Designing a minibinder for a tail completion protein

The starting design is an 83-residue minibinder that finds no well-defined position on its target, a tail completion protein from a Clostridiales bacterium (possibly a single domain of it). All structures and binding effects here come from calculation, not experiment.

Target: MTDIFASAVGAALGASFPGVAITVGRPPADATAPSLFFTVDRFYSSGGDPKVAVKIRYFTAGAPSAVHDGSALLNAVRELSPGDDKVVAESYECKAYDRYSELTVVYSGEMAATIPPPAYGSVPMKSIEINVSFI

Starting design: GRSNRITLVFDKDGKAISESERGIDEAIDKFIFKLLSSPDGKIDPEDVPSSISEKQLKSIQKTIKFARKNGNAKVDMKFIYAD

Each trial alters the working design, the best so far. Changes such as D25Y always refer to the binder.

Trial 1. D25Y, I52F, K55D and I80E together are predicted to be neutral. They fall in two loops, the second helix and the third strand. The binder still has no reliable placement, so there are no contacts to interpret, and the changes are dropped.

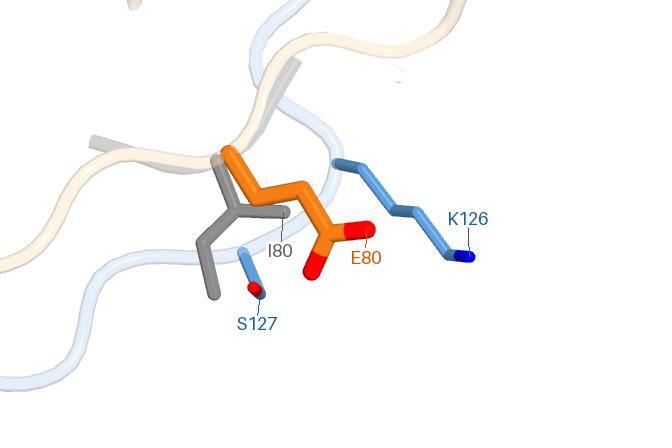
I80E near target Lys126 and Ser127, with the old binder overlaid on the new pose, the old side chain gray, the new one orange and target residues blue. Each close-up shows one of several predicted models, with close polar atoms joined by dashes; some don't hold up in repeat predictions, and the text doesn't count them.

Trial 2. The set E21M, E26W, K74I and A82N ranks far higher and becomes the working design. The binder now settles into place. Met21, in its second strand, forms a backbone hydrogen bond with target Tyr92, and Ile74, in its third, does so with target Ser133 while touching Ile135. Trp26, in the first helix, lies against target Leu74 and Arg78, and loop residue Asn82 hydrogen-bonds to the backbone of target Pro124. Trading charges for hydrophobic side chains plausibly helps these surfaces meet, though no single change can be credited.

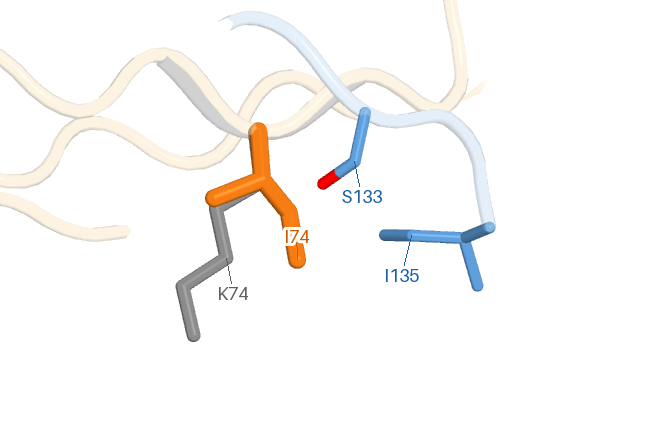
K74I with target Ser133 and Ile135, the old binder overlaid on the new pose.

Trial 3. E19F alone is strongly favored by the calculation and is kept. Glu19, in the second strand, touches and hydrogen-bonds to target Tyr92. Phe19 gives up that bond but retains the backbone pairing with target Cys94, and its ring nestles among target Ala66, Gly70, Leu74, Tyr92 and Cys94. This largely nonpolar hollow between helix and strand probably suits a ring much better than a carboxylate, which is costly to strip of water.

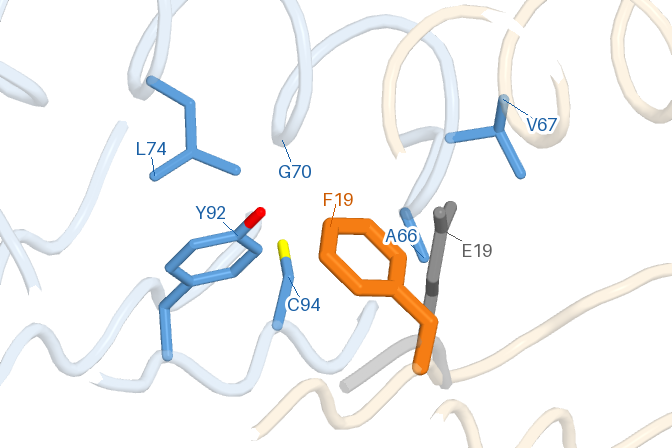
E19F among target Ala66, Val67, Gly70, Leu74, Tyr92 and Cys94.

Trial 4. With S59D, N70D, Y81F and N82T, the design scores far below the working design. In the second helix, Asp70 loosens the contact Asn70 makes with target Phe134, and position 59 stays marginal. Phe81 exchanges target Tyr120 for Val123, while Thr82 keeps a hold on target Pro124. New negative charges beside nonpolar target residues may be part of the cost.

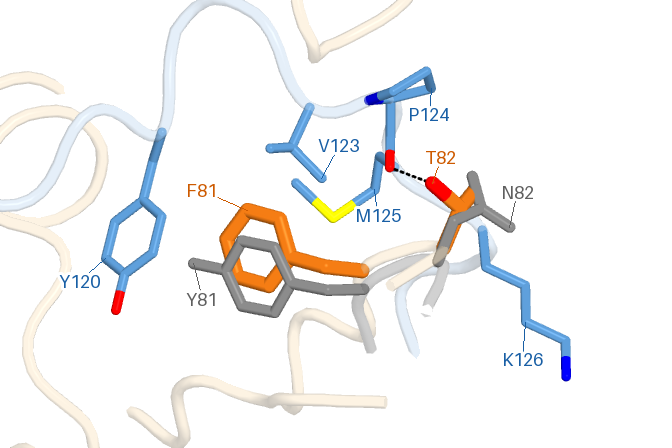
N82T and Y81F with target Tyr120, Val123, Pro124, Met125 and Lys126.

Trial 5. F10Q, S20V, I28E and S51N are predicted to be strongly deleterious as a group. Ile28, in the first helix, rests on target Met125, and Glu28 does not. Asn51 replaces the backbone bond from Ser51 to that methionine with a bond to target Val123. Gln10 loses a faint contact, and Val20 still touches target Glu93. The disturbance around Met125 is a plausible cause, and a new salt bridge from binder Asp29 to target Arg78 does not rescue the design.

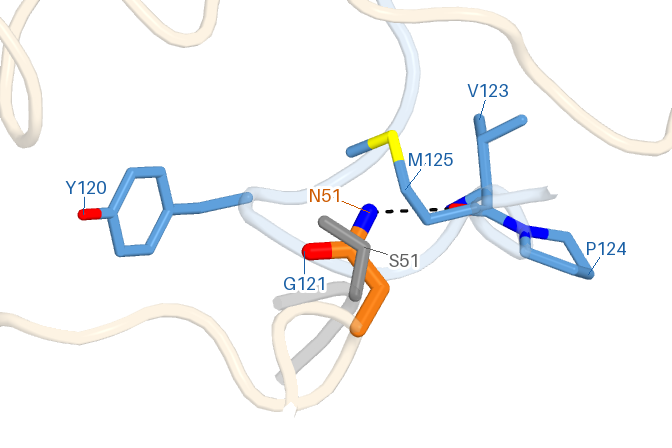
S51N beside the target loop from Tyr120 through Met125.

Trial 6. The calculation heavily disfavors K15E, A16Y, S20P and A73V. Glu15 loses the hydrogen bond from Lys15 to target Pro64, Tyr16 and Pro20 make no lasting contact, and binder Ile17 comes unpaired from target Ala96. Proline lacks a backbone NH and may distort the second strand. Val73, like the alanine, touches target Phe134.

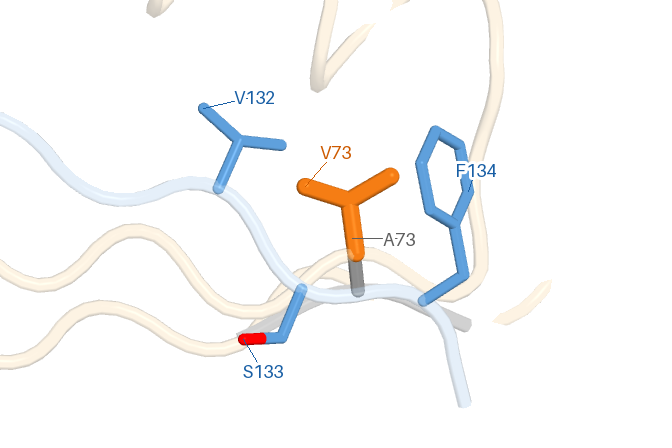
A73V with target Val132, Ser133 and Phe134.

Trial 7. M21Q, R22T, D29L and S50I together rank much lower. Gln21 keeps the contacts of Met21 and adds a hydrogen bond to target Tyr92, but Leu29, in the first helix, abandons the bond Asp29 makes to that tyrosine and meets target Ser71 instead. Ile50 loses the serine's bond to the backbone of target Gly121, and Thr22 remains peripheral. These original polar side chains seem to have partners that hydrocarbon cannot satisfy.

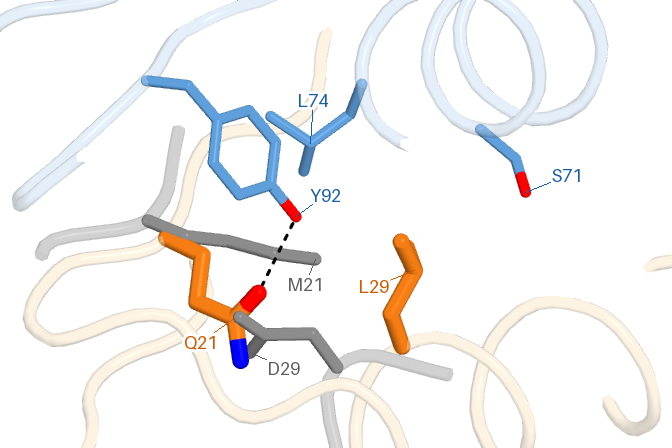
M21Q and D29L with target Ser71, Leu74 and Tyr92.

Trial 8. The combination S18E, S50Y, T63Y and K78F scores far below the working design. Glu18 still touches target Lys95 but brings its charge close to target Glu93, and Tyr50 forfeits the bond to target Gly121. Tyr63 extends from target Ile130 to Val132, and Phe78 preserves the backbone pairing with target Glu129. Repulsion and the lost bond may outweigh the added packing.

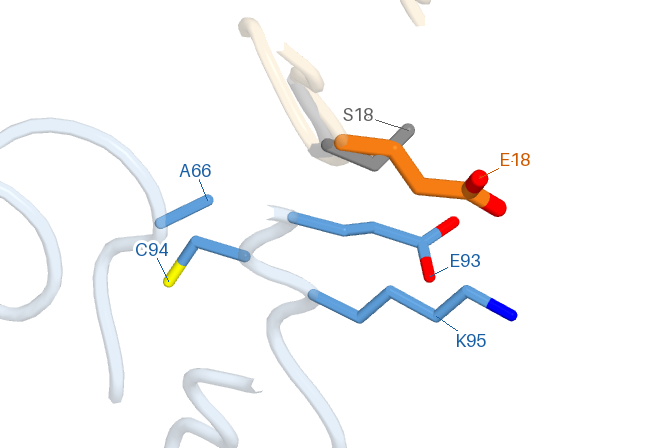
S18E with target Ala66, Glu93, Cys94 and Lys95.

Trial 9. I60S leaves the ranking essentially unchanged and is not adopted. Ile60, in the second helix, only grazes target Ile128 and Ile130, and Ser60 grazes just Ile128. There is apparently little to lose here in this design.

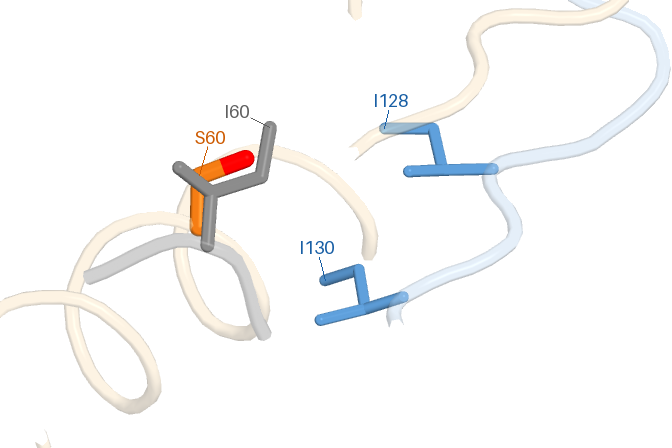
I60S with target Ile128 and Ile130.

Trial 10. S20E, F33W, V75I and I80H are jointly disfavored. Glu20 puts a negative charge next to target Glu93, which is a possible reason. Trp33 meets target Ser71 and Leu74 as Phe33 does, and position 75 stays marginal. His80 retains the strand pairing and hydrogen-bonds to target Glu129, but no longer lies against target Lys126.

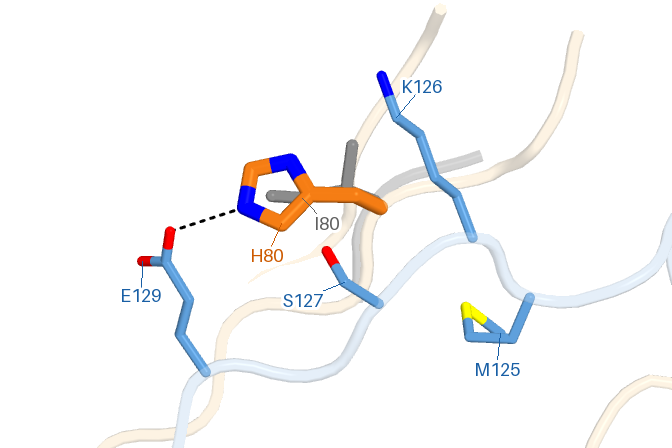
I80H with target Met125, Lys126, Ser127 and Glu129.

Trial 11. A design carrying I24F, A27V, S59F and N82D ranks lower. Phe24 and Phe59 firm up slight contacts with target Tyr120 and Ile130, respectively, while Val27 adds little and Asp82 stays by target Pro124 and Lys126. Binder Phe19, however, loses touch with target Ala66 and Gly70, so the extra bulk may unseat it.

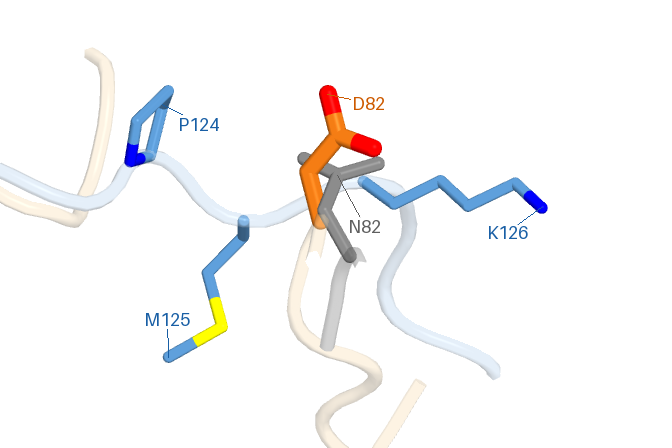
N82D with target Pro124, Met125 and Lys126.

Trial 12. I28V, F33Y, Q56V and I80V are predicted to be highly deleterious. Val28 scarcely reaches target Met125, and binder Ser51 loses its backbone bond there. Val80 keeps its strand pairing but drops side-chain contact with target Glu129. Tyr33 and Val56 retain their predecessors' partners. Shortening the isoleucines may leave the packing too loose.

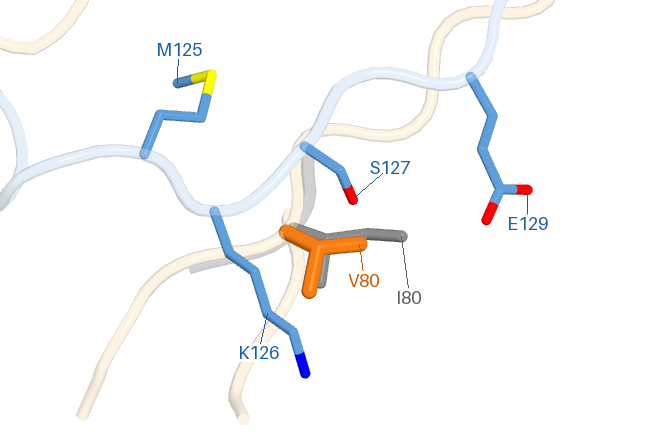
I80V with target Met125, Lys126, Ser127 and Glu129.

Trial 13. F19E, R22N, S51F and D76T rank far lower. Glu19 returns to bonding with target Tyr92 and vacates the nonpolar hollow. Phe51 adds packing on target Tyr120 and Met125, while positions 22 and 76 keep their contacts. Given trial 3, removing the ring at 19 probably explains much of the drop.

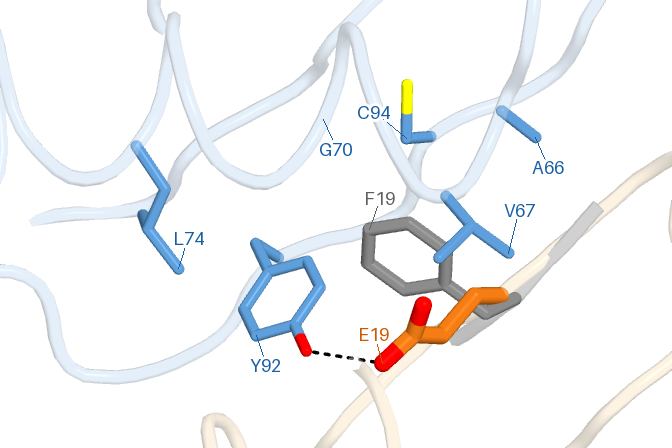
F19E among target Ala66, Val67, Gly70, Leu74, Tyr92 and Cys94.

Trial 14. F19Y on its own scores below the working design. Tyrosine still touches target Ala66, Tyr92 and Cys94, but no longer Gly70 or Leu74. Its hydroxyl gains no hydrogen bond to the target and presumably keeps the ring from seating fully.

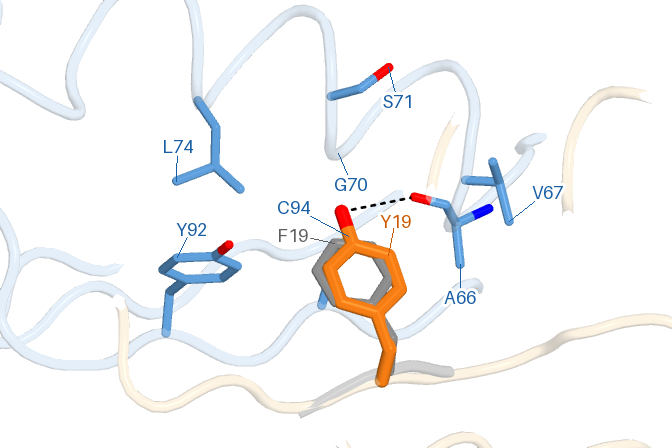
F19Y among target Ala66, Val67, Gly70, Ser71, Leu74, Tyr92 and Cys94.

Trial 15. R22L, D29F, L36N and F79Y are strongly disfavored. Phe29 trades the hydrogen bond to target Tyr92 for packing on Ser71 and Leu74, and binder Phe19 loses target Gly70 and Leu74, which suggests crowding. Asn36 and Tyr79 keep their contacts but bring polar groups to nonpolar surfaces, target Val67 for the former and Met125 and Ile128 for the latter. Leu22 stays peripheral.

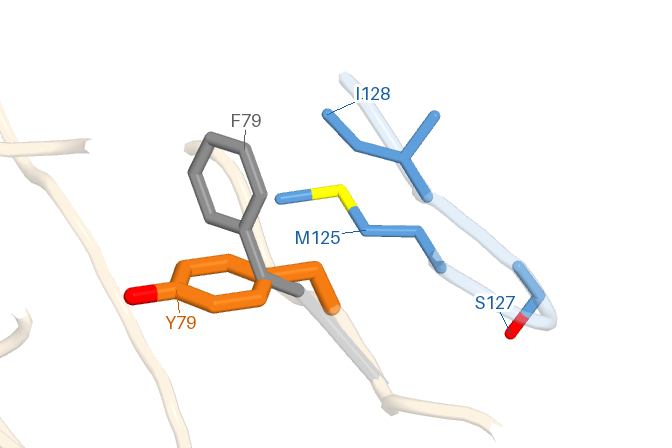
F79Y with target Met125, Ser127 and Ile128.

Trial 16. A16V, I52L, Q56H and A73L are predicted to be beneficial and are kept. Val16 turns a glancing contact with target Val67 into real packing. His56, in the second helix, reaches target Met125 as well as Ile128, and Leu73, in the third strand, covers target Val132 as well as Phe134. Leu52 remains marginal. Fuller coverage of nonpolar surface probably outweighs losses such as the bond from binder Lys15 to target Pro64, though individual contributions are unresolved.

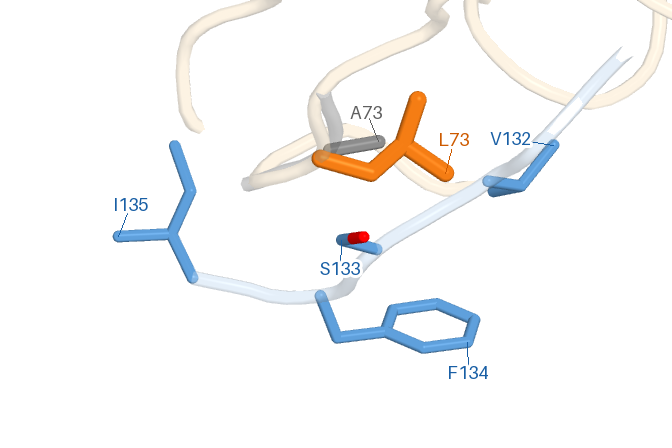
A73L with target Val132, Ser133, Phe134 and Ile135.

The best design carries the changes from trials 2, 3 and 16. It ranks far above the start and has a confidently predicted interface.

Final design: GRSNRITLVFDKDGKVISFSMRGIDWAIDKFIFKLLSSPDGKIDPEDVPSSLSEKHLKSIQKTIKFARKNGNLIVDMKFIYND

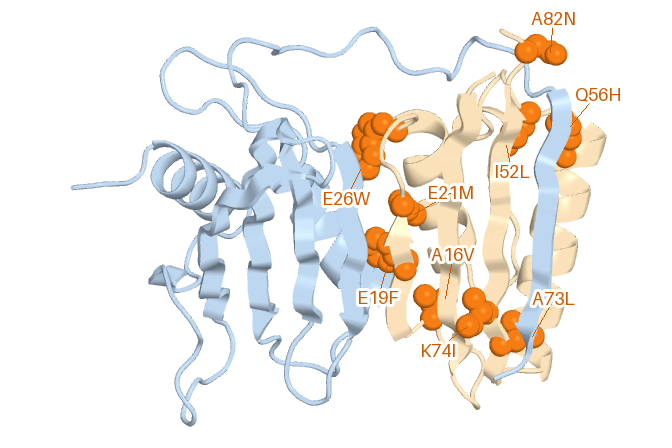
The final complex, with the target pale blue, the binder pale orange and side chains that differ from the start as orange spheres.

The predictions favor a binder that pairs its backbone with two target strands. Binder residues 17 to 21 run along target Tyr92 to Ala96, and residues 72 to 82 along target Pro124 to Ile135. The clearest side-chain preference is phenylalanine at 19, in the hollow by target Ala66, Gly70 and Leu74, where tyrosine is predicted to do worse and glutamate far worse.

The remaining preferences rest on grouped changes and are less certain. The calculation favors nonpolar side chains at binder Val16 and Leu36 against target Val67, Met21 against target Tyr92, Trp26 and Phe33 against target Leu74, Ile28 and Phe79 against target Met125, and Leu73 and Ile74 against the target's last few residues. His56 adds cover over target Met125 and Ile128. Small polar residues appear suitable at Asp29, which bonds to target Tyr92, and at Ser50 and Ser51, which bond to the target loop containing Gly121 and Met125.

The predictions argue against acidic residues at binder positions 18 and 20 near target Glu93, proline in the second strand, shorter side chains at 28 and 80, and added bulk that displaces Phe19.